User: A lysine on a target helix stands out at this site, ringed by aromatic side chains of the starting nanobody. The target is a bacterial DUF4258 domain-containing protein, or possibly one domain of it.

Target sequence: MRIIYTRHFCEQLEERKRNSPVPLTIELIEDTIKNPDLVMQDPKYSKREWRIKKVAGRCFKVIVEDMGKEIVAITLMFDRTLRRKGLCR

Starting nanobody: EVQLVESGGGLVQAGGSLRLSCVASGISLDGGNHAWYRQPPGNERDWVATITSKGTYYADSVKGRFTVSRDNAKNTLYLQMNSLEPEDTATYYCWDFDNDIWGQGTLVTVSS

The two are predicted to dock like this:
């Protein structure tokens, strides 16, 4: 499986690193994409899905488009709504 | 109007089983993100299980004992609860993530 990072993803990664509660390493990002704890369908974009990893009580989310042989990483965040709903305890 | 209605709760002895149902109206459950939560007496509402188009996911406390499933023809979400313990006593809610809609809950009481 090949992971493609968009320009937007890379810009968001650099912005998030400045104030991240944990180190945002390529290893964490790839582990989240390849071995998520939870995968949700994006409610607004049918080609997108959310790959979620539990990290220190937080929901680390990478939004992707799964193209089969390739996965396109669109953006990343710590999802506060999912955390508030208890999905990452 | 989107509405979720849970049923199937009741009193059961430890070690027993129950199947909860959540009938949806105003939305289709097919392909969506849906979950079961529970609120034990005097406690916070806790996540139990999630079903998505990509699979099913469970809290550690219920893994291996509970199974979430969906019948799209009946537009109904199910929670099969086996090997029930007194700690499973709670009001159980179904939740539609996409619209942030909850049902009214169904009470499950597990006696020792």

How do they fit together?

Model: Every structure and verdict here comes from computation, not experiment. Numbering runs sequentially along each chain, without an antibody scheme.

That lysine, target K85, meets the binder's framework Y37 and W102 and its CDR3 residues W95 and D100. Binder N33 in CDR1 and T50, T52 and Y57 in CDR2 lie along the target strand from D37 to Q41. Binder F97 in CDR3 rests against target M40, P43, W50 and L82, while framework E44 and D46 form salt bridges with target R89. This is our initial working design.

User: What happens when the binder takes Y57E+D100Y?

Model: The calculation strongly disfavors it and finds no reliable pose. Y57 covers target D37, L38 and V39 and hydrogen-bonds to the V39 backbone, while D100 pairs with target K85. Giving up both a broad ring and a complementary charge is probably costly.

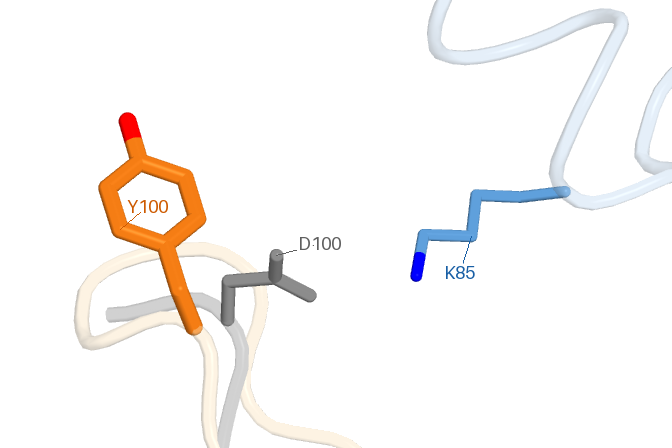
D100Y near target K85, overlaid on the earlier pose, with the old side chain gray, the new one orange and target residues blue. Only one of the repeated predictions is pictured each time, with dashes for its possible hydrogen bonds; the description keeps to bonds found in a majority of the models.

User: And N33M+K54G?

Model: This pair is heavily disfavored. Methionine keeps contact with target M40 and reaches L82, but loses the hydrogen bond to the Q41 backbone. Glycine removes CDR2's salt bridge with target E49. Binder S53 picks up a bond to Q41, yet CDR3 lets go of target P43.

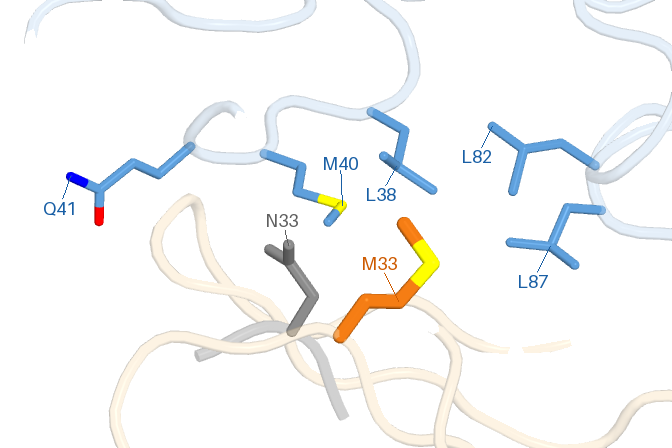
N33M among target L38, M40, Q41, L82 and L87.

User: How does G31S+S53D+F97Y fare?

Model: It is disfavored. Binder positions 31 and 53 go from grazing target Q41 to having no stable contact, and tyrosine keeps the phenylalanine's partners. The pose shifts, however: binder W47 and W95 gain strand contacts, while Y37 leaves target K85 and D46 leaves target R89. Those losses may outweigh the gains.

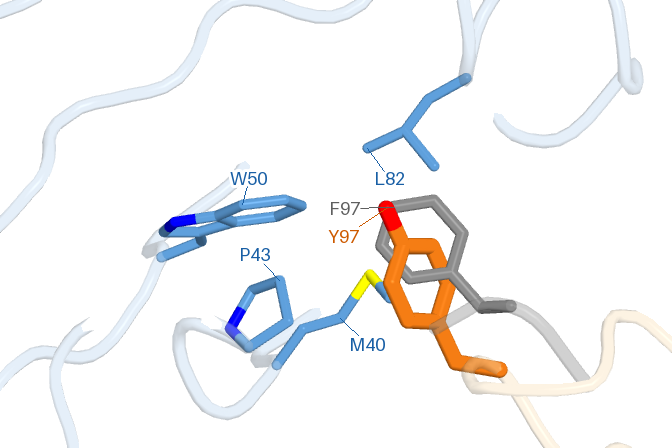
F97Y with target M40, P43, W50 and L82.

User: What about K54Y+Y57L, both in CDR2?

Model: The calculation comes down hard against it, and no dependable pose emerges. Tyrosine cannot replace the lysine's salt bridge to target E49. Leucine is hydrophobic, but lacks the flat ring and hydroxyl that Y57 brings to the target strand. Either change could be responsible.

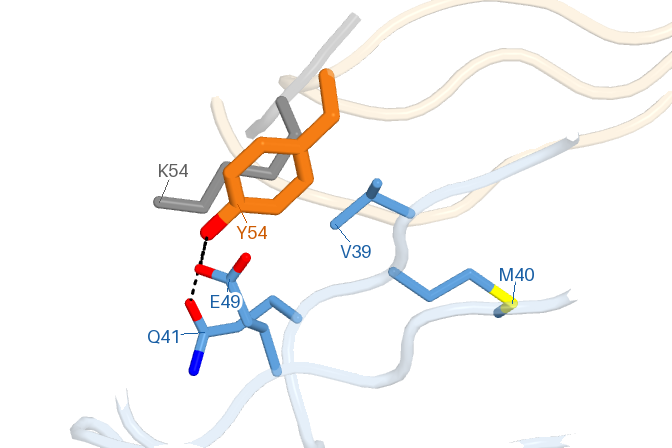
K54Y near target V39, M40, Q41 and E49.

User: Suppose we try T50A+W95L+F97I.

Model: The calculation rates it about level, so the working design stays. A50 and L95 only brush target L38 and K85, which the larger originals lie against, and I97 retains just target M40. New contacts may compensate: the backbone of binder R45 bonds to target R89, and binder K54 settles against target E49.

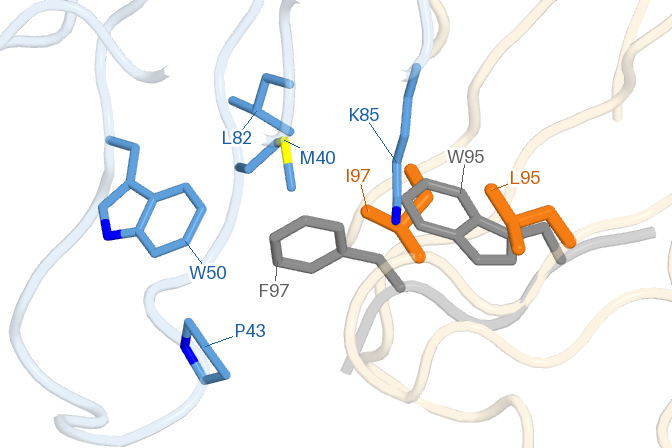
F97I and W95L with target M40, P43, W50, L82 and K85.

User: What does K54R+D98L do?

Model: It is disfavored. Arginine keeps the salt bridge to target E49 and adds one to D66, but brings its positive charge close to target R51. L98 touches target P43 as the aspartate does, while binder F97 loses target L82. Repulsion and lost packing might cancel the value of the extra bridge.

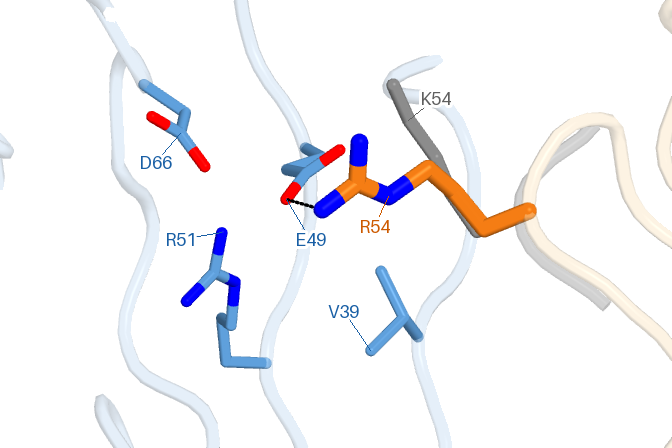
K54R among target V39, E49, R51 and D66.

User: And K54G+Y57N?

Model: Strongly disfavored, with no trustworthy placement of the binder. The mutations remove the charge facing target E49 and the ring covering target D37 to V39, which plausibly leaves CDR2 too little to hold the strand.

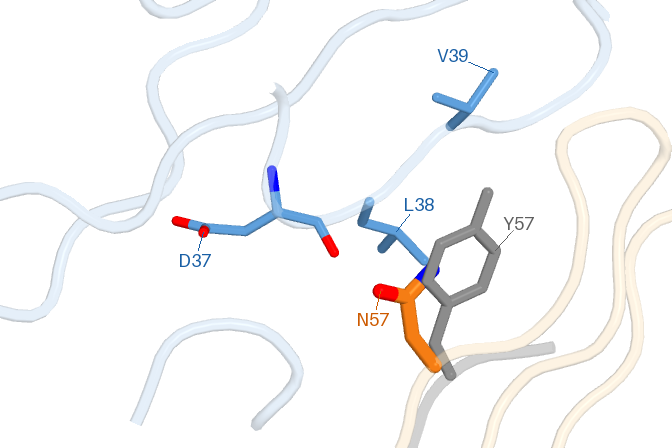
Y57N beside target D37, L38 and V39.

User: How about N33E+T50V?

Model: The calculation disfavors this step. E33 still touches target M40 but loses the bond to the Q41 backbone, perhaps because a carboxylate has no hydrogen to donate. V50 only skims target L38 and L87, where threonine sits firmly on L38. CDR3 also loses target P43, despite gains elsewhere at target R89 and E49.

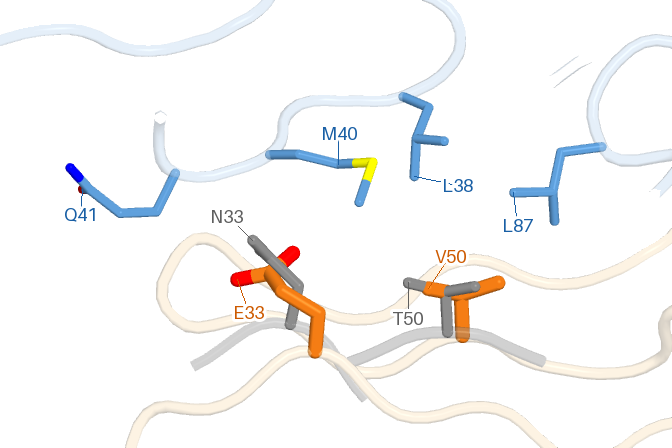
N33E and T50V with target L38, M40, Q41 and L87.

User: Where does S53F+Y57I land?

Model: It is sharply disfavored, and the pose is uncertain. Phenylalanine adds bulk where a small serine just reaches target Q41. Isoleucine, like leucine earlier, may be a poor substitute for the tyrosine lying along the strand.

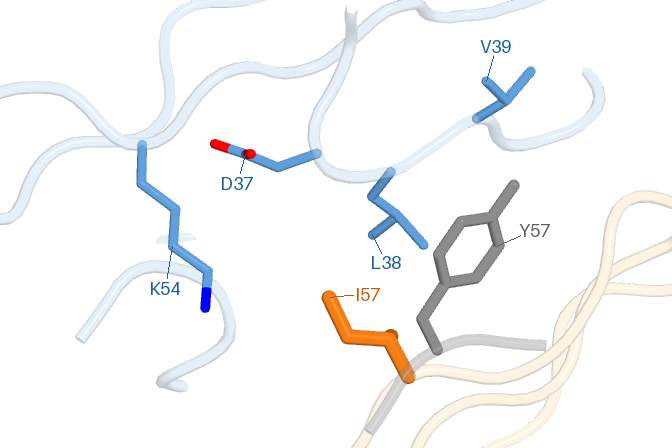
Y57I near the target's D37, L38, V39 and K54.

User: What if N33M+K54G+D98L are combined?

Model: The calculation strongly disfavors the trio and cannot place it with confidence. It removes the side chains that bond to target Q41 and E49, and puts leucine where aspartate meets target P43. That leucine does not rescue the pair already tried.

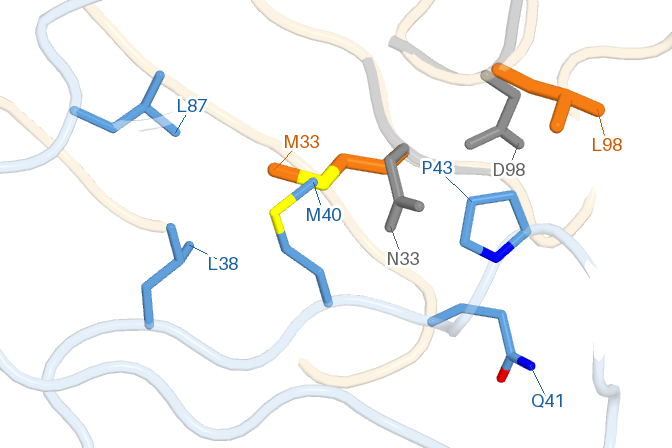
N33M and D98L overlaid on the earlier pose, with target L38, M40, Q41, P43 and L87.

User: What comes of N33Q+N99R?

Model: The calculation favors it, and it becomes the working design. Glutamine keeps the contact with target M40 and the bond to the Q41 backbone, and now also lies against Q41. Position 99 in CDR3 has no lasting contact before or after. Binder W47 gains a backbone bond with target G86, and E44 and R45 gain contacts with target R89, although Y37 and T52 lose their hydrogen bonds. The longer amide is a plausible cause, but R99 may act indirectly.

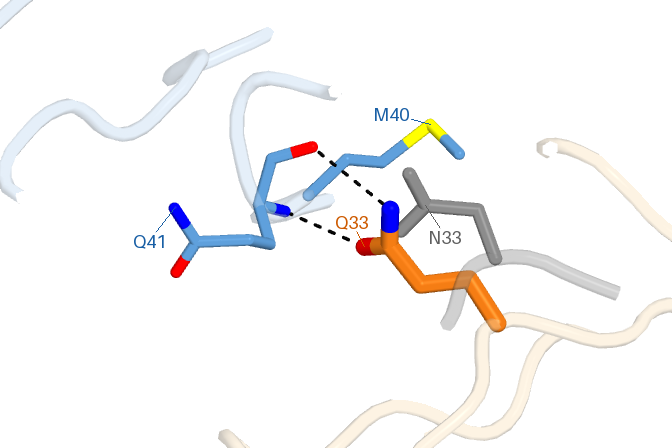
N33Q with target M40 and Q41.

User: From there, what about Q33F+T52L+W95Y?

Model: It is heavily disfavored and yields no reliable pose. Phenylalanine cannot make glutamine's hydrogen bond to target Q41, leucine adds bulk where threonine grazes target V39, and tyrosine offers target K85 a smaller ring. Their individual effects cannot be separated.

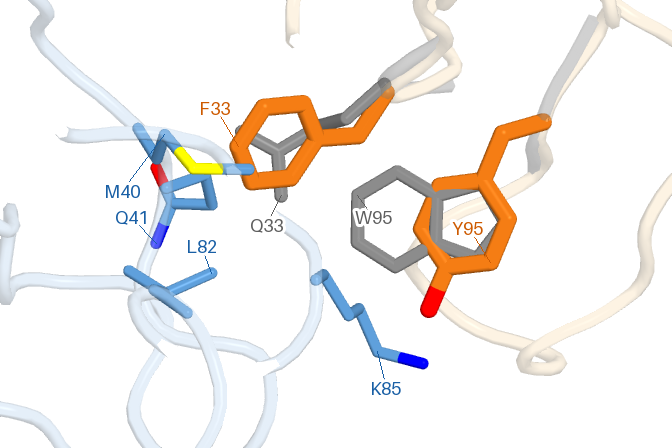
Q33F and W95Y overlaid on the earlier pose, with target M40, Q41, L82 and K85.

User: And Q33E+Y57T?

Model: This is strongly disfavored too, again without a settled pose. Glutamate has glutamine's shape but lacks its donor group for target Q41, and threonine is probably too short to cover target L38 and V39 as tyrosine does.

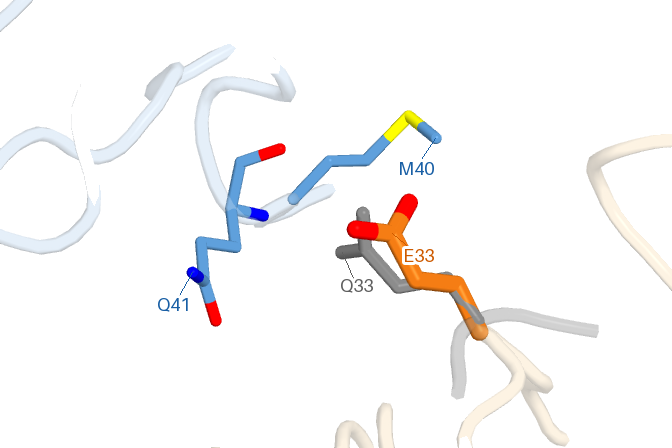
Q33E beside target M40 and Q41.

User: How does F97D+D98N in CDR3 turn out?

Model: It is favored, and both mutations enter the working design. D97 gives up the ring's packing on target M40, P43 and W50, merely brushing M40, and N98 loses a faint contact with P43. Meanwhile binder R45 bonds to the backbone of target K85, and binder W95 reaches target M40. The gain may come from that rearrangement, since the mutated residues' own contacts do not explain it.

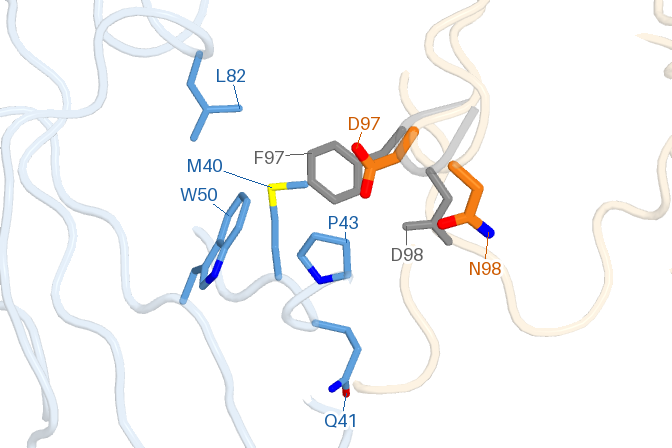
F97D and D98N with target M40, Q41, P43, W50 and L82.

User: What does the calculation make of S28T+D97F?

Model: It disfavors the pair. Position 28 in CDR1 stays off the target, and phenylalanine regains target M40, P43 and W50. Binder K54 also meets target V39, but binder R45 and W102 lose target K85, and W95 loses target M40. The looser hold on the lysine may be the cost.

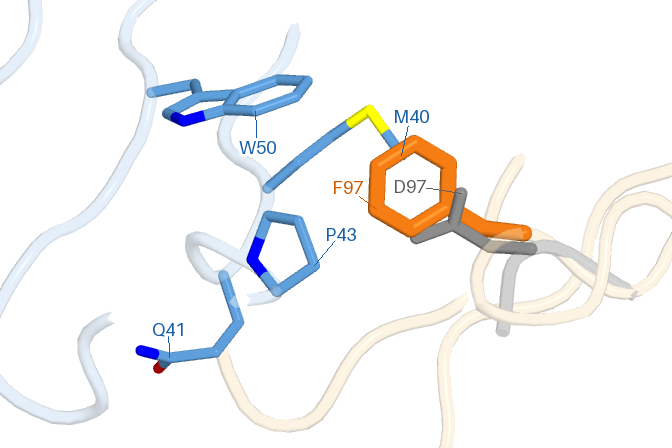
D97F with target M40, Q41, P43 and W50.

User: And D30S+K54S+D97F?

Model: This combination is favored and becomes the working design. Position 30 in CDR1 has no stable contact either way, and S54 trades the salt bridge with target E49 for a light touch on V39. F97 again covers target M40, P43 and W50. Binder W95 loses M40, but this time the contacts with target K85 survive. D97F appears in steps with opposite outcomes, so the accompanying mutations seem to matter, and the E49 bridge is dispensable here.

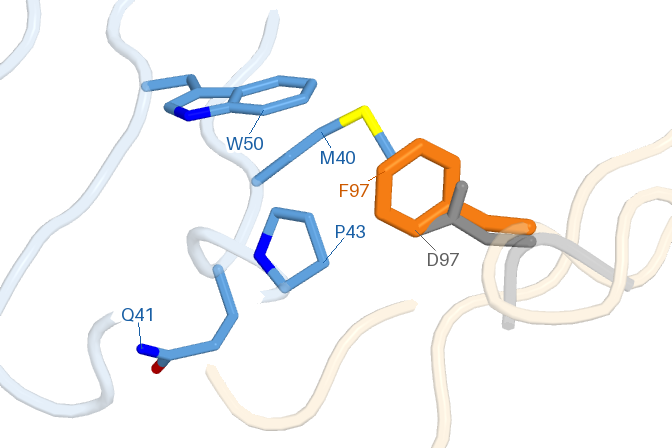
D97F against target M40, Q41, P43 and W50.

User: What happens with Q33F+Y57N?

Model: The calculation strongly disfavors it and offers no credible pose. The binder loses both the amide that bonds to target Q41 and the ring over target L38 and V39, probably undermining its hold along the strand.

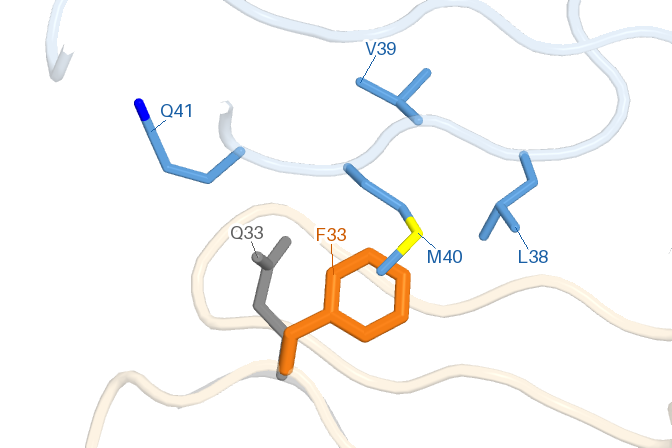
Q33F overlaid on the earlier pose, with target L38, V39, M40 and Q41.

User: How about G31T+Y57N?

Model: It is disfavored by a wide margin. Position 31 remains out of contact. N57 touches target L38 and bonds to the V39 backbone, but no longer packs against V39. Binder Y37 and S54 gain hydrogen bonds, while Y37 and W47 lose target G86 and W102 loses target K85. Extra polar bonds apparently do not make up for these losses.

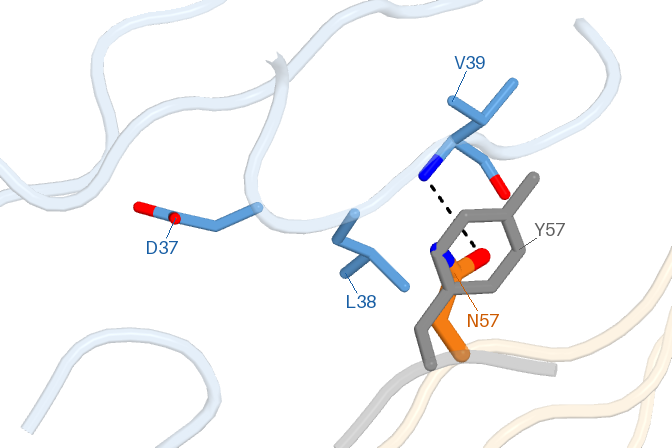
Y57N with target D37, L38 and V39.

User: And F97Y+N98K?

Model: The calculation heavily disfavors it. Tyrosine keeps target M40 and W50 but loses P43, and position 98 has no stable contact as either residue. The hydroxyl may suit this nonpolar patch poorly, or the added positive charge may be unwelcome near a lysine-rich target, but the contacts do not explain so large a drop.

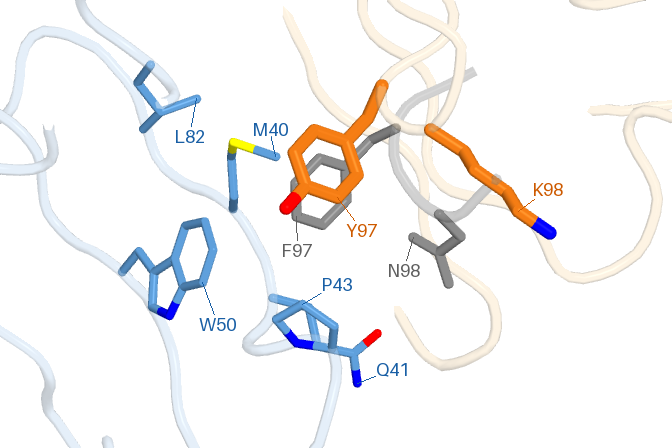
F97Y and N98K with target M40, Q41, P43, W50 and L82.

User: Which design comes out best overall?

Model: The one carrying D30S+N33Q+K54S+D98N+N99R, with position 97 back at phenylalanine. The calculation favors it greatly over the start and is confident in its predicted interface.

Final nanobody: EVQLVESGGGLVQAGGSLRLSCVASGISLSGGQHAWYRQPPGNERDWVATITSSGTYYADSVKGRFTVSRDNAKNTLYLQMNSLEPEDTATYYCWDFNRDIWGQGTLVTVSS

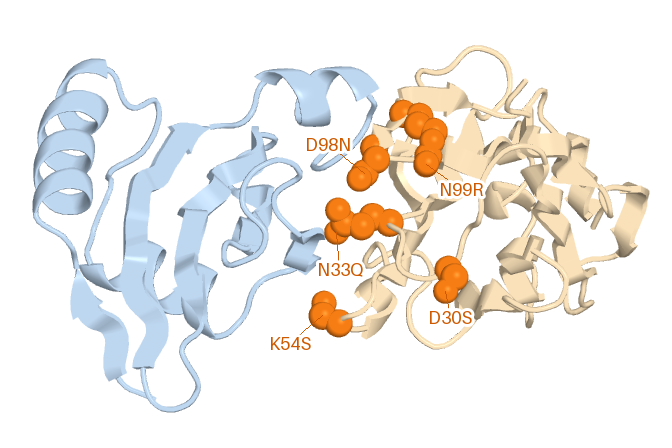
The final complex, with the target pale blue, the binder pale orange and side chains that differ from the start as orange spheres.

User: So what does this target want from a binder?

Model: Along the target strand, the predictions favor an amide at binder position 33, with glutamine in the best design lying against M40 and bonding to the Q41 backbone. They also favor tyrosine at binder 57, covering target L38 and V39, with binder T50 and W47 also on L38.

Around target K85, the favored designs keep binder Y37, W95 and W102 for packing and D100 for charge pairing. Binder E44 and D46 supply acids for target R89, while R45 and W47 add hydrogen bonds involving the backbone in this region. These residues are mostly retained rather than individually tested.

Binder 97 is more adaptable. Phenylalanine covers target M40, P43 and W50, yet isoleucine and aspartate are tolerated in certain combinations. Serine can serve at binder 54 without a salt bridge.

The predictions argue against replacing Y57, against methionine, phenylalanine or glutamate at binder 33, and against tyrosine at 97. Every step combines mutations, so these are patterns in predicted binding, not proven effects of single residues.